Nanobody variants against a bacterial putative pterin-4-alpha-carbinolamine dehydratase

The starting design was a 124-residue nanobody (VHH) that sat with its CDR2 and CDR3 loops against a mostly helical patch of the target, a putative pterin-4-alpha-carbinolamine dehydratase from bacteria. All structures and binding outcomes described here were computed, not measured.

Target sequence: MTDLARQHCTSLPAGTPPLAIAQWQALQAQLDAAWQVVDGHHLRRAYRLPDFASGLALVNRIGALAEAEDHHPDLLLAWGRVEVTLWTHSVGGLSMNDFILAAHIDRLAP

Starting design: QVQLVESGGGLVQTGDSLRLSCAASGRTFSINFLGWFRQAPGKERELVAAILIIVDIAYYADFAKGRFTISRDNAKNMLYLRMSSLKPEDTAVYYCAAGLRLGKYHSVELYDYWGQGTQVTVSS

Residues are numbered sequentially along each chain, not by an antibody scheme. In the binder's CDR2, L52 rested on target A64, I54 on target R61, V55 on target R61 and L108, and Y59 on target H8 and A68. In CDR3, L102 lay against target A64 and E67, and K104 formed a salt bridge with target D70. Each variant was made from, and compared with, the best design up to that point, called the parent.

L52F put an aromatic ring in place of the CDR2 leucine that rested on target A64. Relative to the parent, predicted binding deteriorated sharply. The variant could not be placed reliably on the target, so its contacts were unknown. An alanine lets a partner come close to the helix backbone, and a rigid ring may have been too bulky for that space.

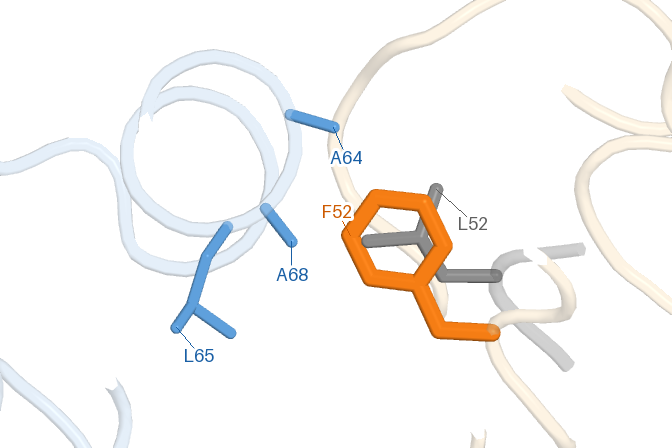
L52F with target A64, L65 and A68; in the close-ups the old side chain is gray, the new one orange and the target's residues blue. Only one of the repeated predictions is pictured each time, with dashes for its possible hydrogen bonds; a bond that most other predictions lack is treated as absent in the text.

Y105Q replaced a CDR3 tyrosine that only grazed target H8 and A68 with glutamine. The substitution was predicted to leave the binder less able to bind the target. No dependable model of the complex emerged, and the tyrosine's faint contacts did not explain the loss.

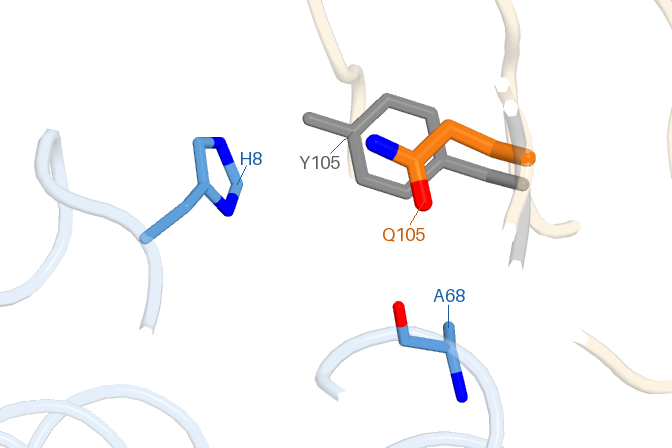
Binder substitution Y105Q, with target H8 and A68.

L102F enlarged the CDR3 leucine that lay against target A64 and E67. Given this substitution, the binder was expected to bind worse. Its position on the target became uncertain. Binder L102 shared target A64 with binder L52, so a wider side chain may have crowded the spot where the two loops met the helix.

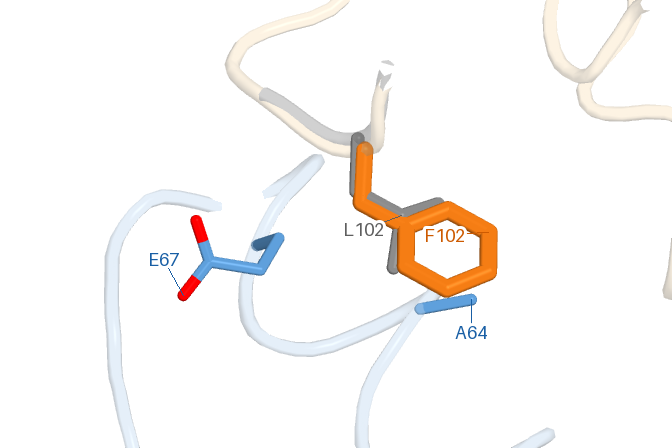
Binder substitution L102F, with target A64 and E67.

F33G removed the side chain of a CDR1 phenylalanine in marginal contact with target A68. Computed binding fell below that of the parent, and the binder had no well-defined placement. Since the ring offered the target so little, its value may have lain in supporting the neighboring loops, which a small, flexible glycine would do poorly.

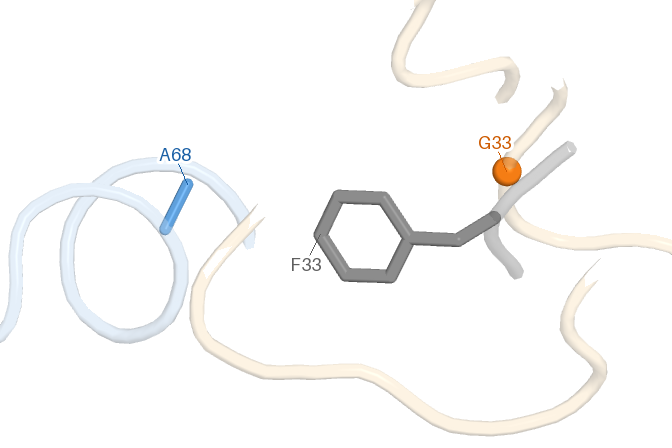
Binder substitution F33G, with target A68.

L52V shortened the binder's leucine over target A64 to valine. The variant was predicted to be far less able to bind, and it gave no trustworthy bound structure. Valine is hydrophobic too, but it is a carbon shorter and branches next to the backbone, so it may have failed to reach the helix.

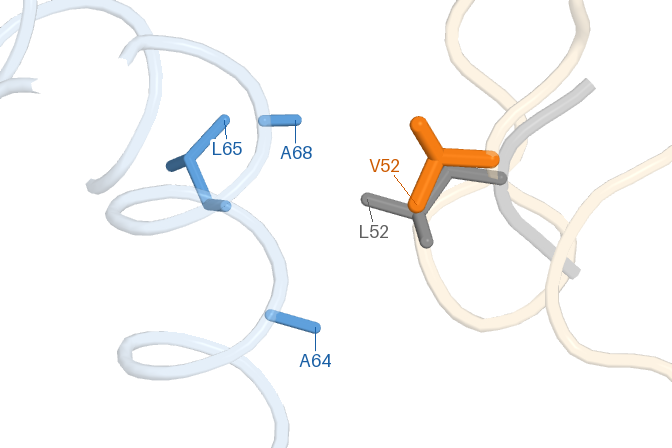
Binder substitution L52V, with target A64, L65 and A68.

L52M exchanged the same leucine on target A64 for an unbranched side chain of similar volume. With methionine there, the binder was expected to bind much worse. How it would sit was unresolved. The result suggested that size and hydrophobicity were not enough at this position, and that leucine's forked tip mattered.

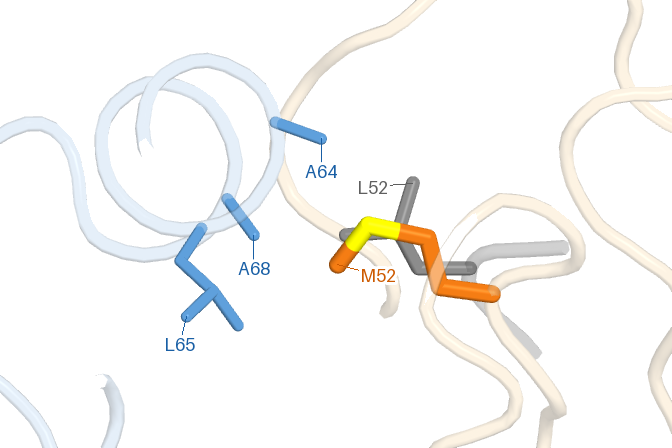
Binder substitution L52M, with target A64, L65 and A68.

L102G stripped away the CDR3 side chain that covered target A64 and E67. Against the parent, predicted binding dropped steeply, and no reliable arrangement of the two proteins was found. Glycine probably gave up the hydrophobic cover over the helix and loosened the loop as well.

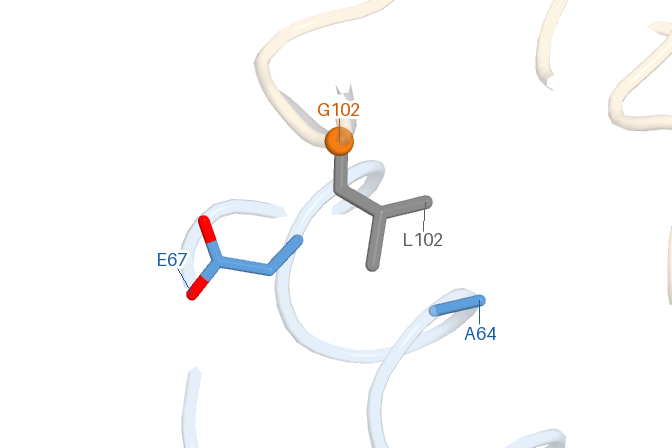
Binder substitution L102G, with target A64 and E67.

Y105R put arginine in place of the CDR3 tyrosine that brushed target H8 and A68. This variant was predicted to be better able to bind, and it became the parent. R105 lay against both target residues, hydrogen-bonded to H8 and made a backbone-to-backbone hydrogen bond with A68. Next to it, binder K104 gained a backbone-to-backbone hydrogen bond with target E67. Arginine's long stem and hydrogen-bonding tip probably helped this stretch of CDR3 settle against the end of the target helix.

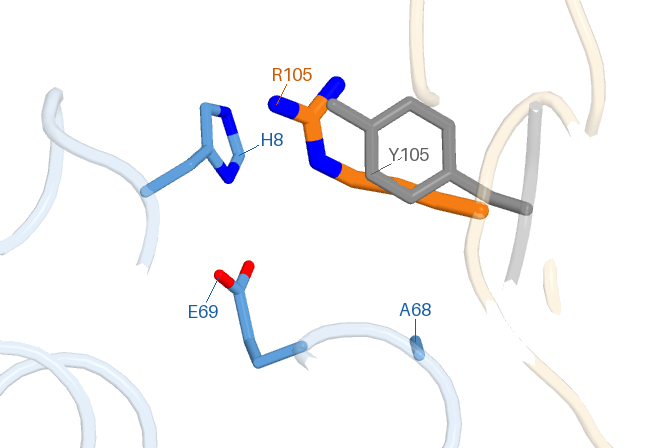
Binder substitution Y105R, with target H8, A68 and E69.

R105S cut that arginine, with its packing and hydrogen bonds to target H8 and A68, down to serine. The resulting binder was expected to bind worse. S105 kept no stable contact with the target, and the backbone hydrogen bonds from binder G103 to target A68 and from binder K104 to target E67 disappeared. Binder I54 also lost touch with target N60. Binder Y59 gained packing and a hydrogen bond with target E69, which evidently did not compensate. The spread of the losses suggested that arginine had been holding the surrounding loop in place.

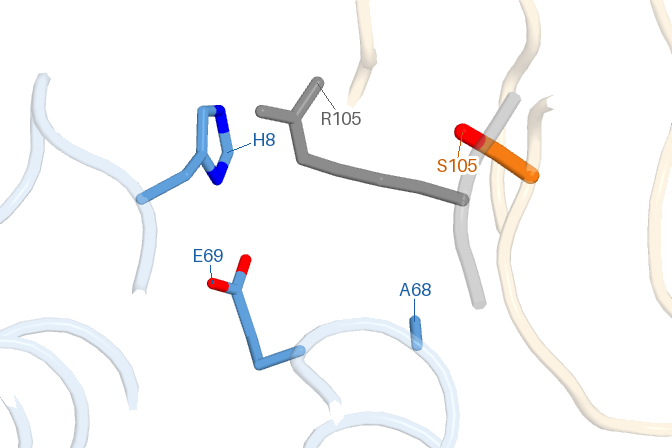
Binder substitution R105S, with target H8, A68 and E69.

L52I swapped the binder's leucine on target A64 for its isomer. Relative to the parent, which still carried R105, computed binding deteriorated greatly. The complex could not be modelled with any certainty. As the two side chains differ in where they branch and hardly at all in volume, the loss pointed to a requirement for shape.

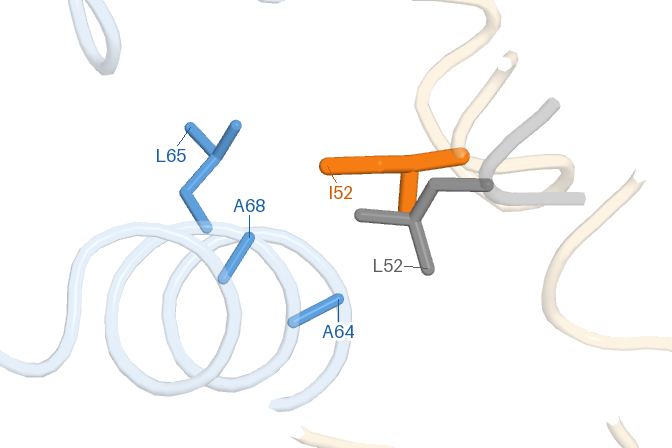
Binder substitution L52I, with target A64, L65 and A68.

L102V placed a shorter hydrophobic residue where the CDR3 leucine met target A64 and E67. It was predicted to leave the binder much less able to bind, with no settled position on the target. Valine, like glycine, probably lacked the reach to cover the alanine and the aliphatic part of the glutamate.

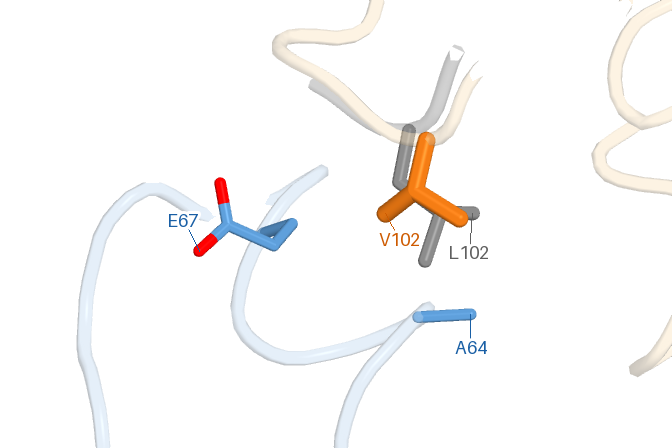
Binder substitution L102V, with target A64 and E67.

I57F introduced an aromatic ring at a CDR2 position where isoleucine only just reached target L65 and R107. Given phenylalanine, the binder was expected to bind better, and this variant, carrying Y105R and I57F, became the parent. F57 nestled against target L65, H104, R107 and L108, and binder L52 gained contact with target L65. The ring appeared to fill a space between two target helices, where leucines and the stem of an arginine offered a suitable nonpolar surface.

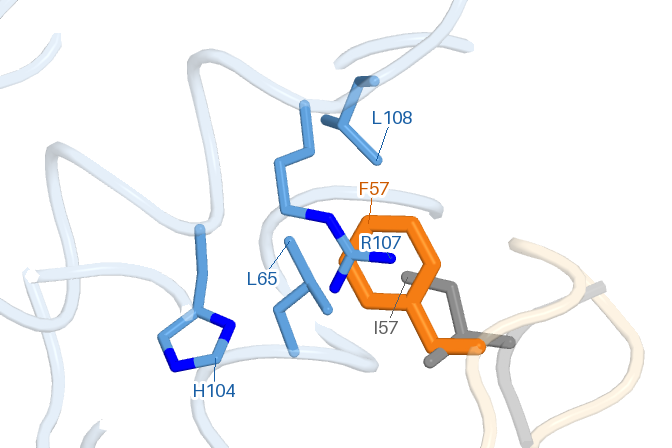
Binder substitution I57F, with target L65, H104, R107 and L108.

I54L moved the branch point of the CDR2 side chain that leaned on target N60 and R61. Predicted binding persisted about unchanged, and the parent was kept. L54 touched the same residues. These polar, flexible target side chains could probably adjust to either isomer.

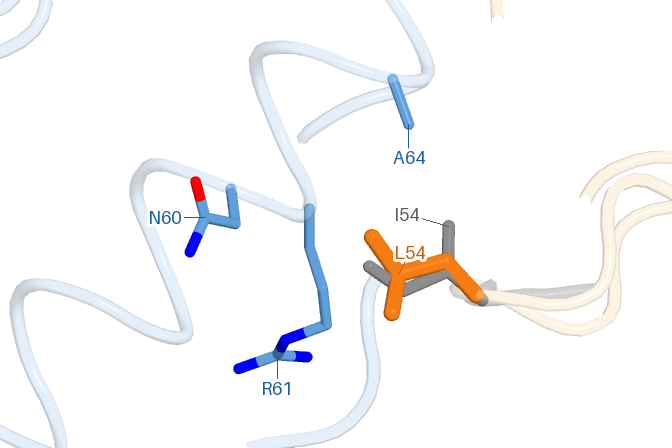
Binder substitution I54L, with target N60, R61 and A64.

F57L replaced the binder's ring against target L65, H104, R107 and L108 with leucine. The variant was predicted to be far less able to bind. L57 made only glancing contact with target L65 and H104. Binder L52 lost its contact with target L65 and binder R105 its hydrogen bond to target H8, although binder Y59 picked up contact with target A68. Like isoleucine, leucine seemed too small for this space, and the effect apparently extended to CDR3.

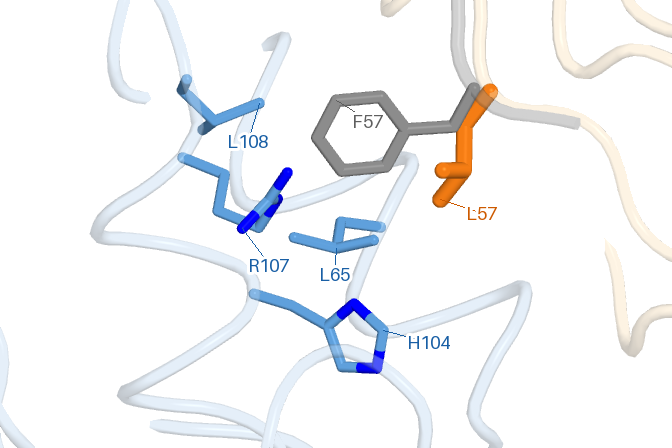
Binder substitution F57L, with target L65, H104, R107 and L108.

L52V was made again, now in the parent with F57 and R105, where the leucine touched target A64 and L65. With valine, this binder was expected to bind much worse, and it could not be positioned convincingly. The added contacts elsewhere had apparently not relaxed the need for leucine.

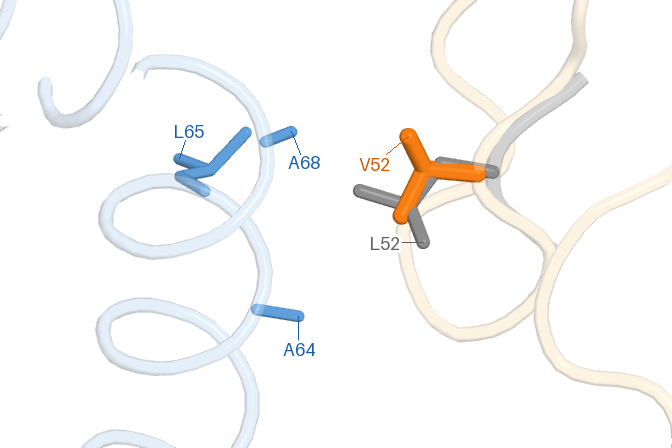
Binder substitution L52V, with target A64, L65 and A68.

F33Y added a hydroxyl to the CDR1 ring that skimmed target A68. Relative to the parent, predicted binding improved, and the substitution was carried forward. Y33 still only skimmed A68, so the contacts did not explain the gain. Together with the glycine result, it was consistent with an indirect role for an aromatic side chain in supporting the binding loops.

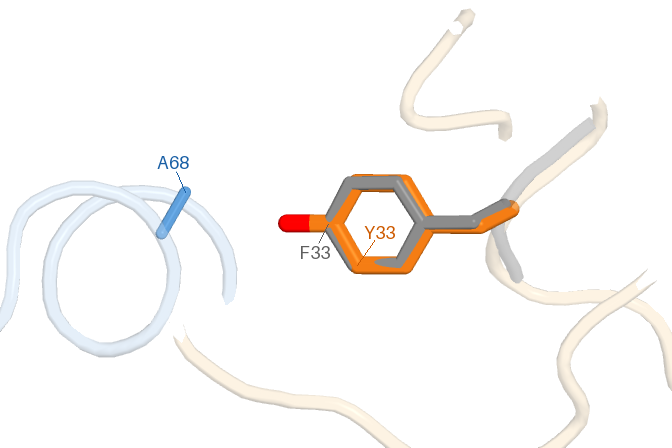
Binder substitution F33Y, with target A68.

I54L was repeated in the parent carrying Y33, where the isoleucine still rested on target N60 and R61. It was predicted to leave the binder about as able to bind as before, and isoleucine was retained. L54 kept those contacts and also reached target A64. That extra touch may have added little because binder L52 and L102 already covered the alanine.

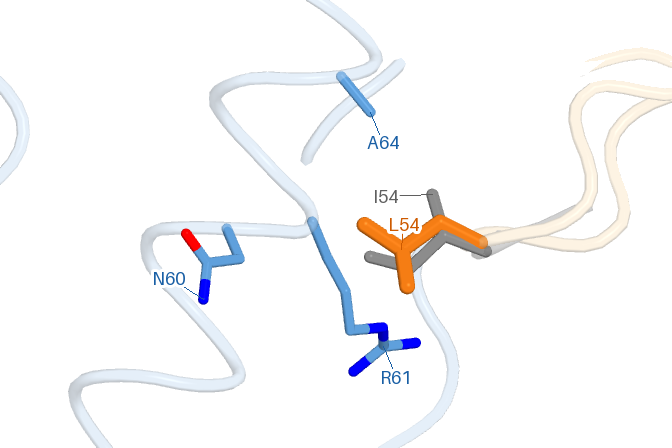
Binder substitution I54L, with target N60, R61 and A64.

The best design overall carried F33Y, I57F and Y105R. It was predicted to bind far better than the starting design, and its interface was modelled with confidence.

Final design: QVQLVESGGGLVQTGDSLRLSCAASGRTFSINYLGWFRQAPGKERELVAAILIIVDFAYYADFAKGRFTISRDNAKNMLYLRMSSLKPEDTAVYYCAAGLRLGKRHSVELYDYWGQGTQVTVSS

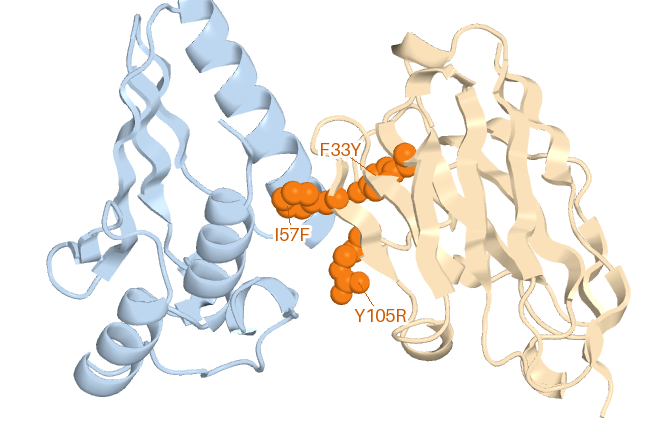
The whole final complex, with the target in pale blue, the binder in pale orange and the side chains that differ from the start as orange spheres.

Taken together, the predictions favored a binder that covered the target helix around A64 with closely fitted leucines. Binder L52, on target A64 and L65, was the least forgiving position, since phenylalanine, valine, methionine and isoleucine all caused large predicted losses. Binder L102, on target A64 and E67, was also best left as leucine, and shrinking it cost more than enlarging it. Even conservative hydrophobic swaps were changes to avoid at these positions.

On either side of that center, the predictions favored side chains with reach. At binder position 57, phenylalanine outperformed isoleucine and leucine, and in the final design it lay against target L65, R107 and L108. At position 105, arginine did better than tyrosine, glutamine or serine. It hydrogen-bonded to target H8, while the binder's backbone from G103 to R105 paired with the backbone of target E67 and A68.

At binder position 33 the predictions preferred tyrosine to phenylalanine and penalized glycine, so faint contact with the target did not make a residue dispensable. Position 54 accepted isoleucine or leucine about equally. Binder V55, Y59 and K104 also contacted the target in the final design, but they were never varied and their preferences remained untested.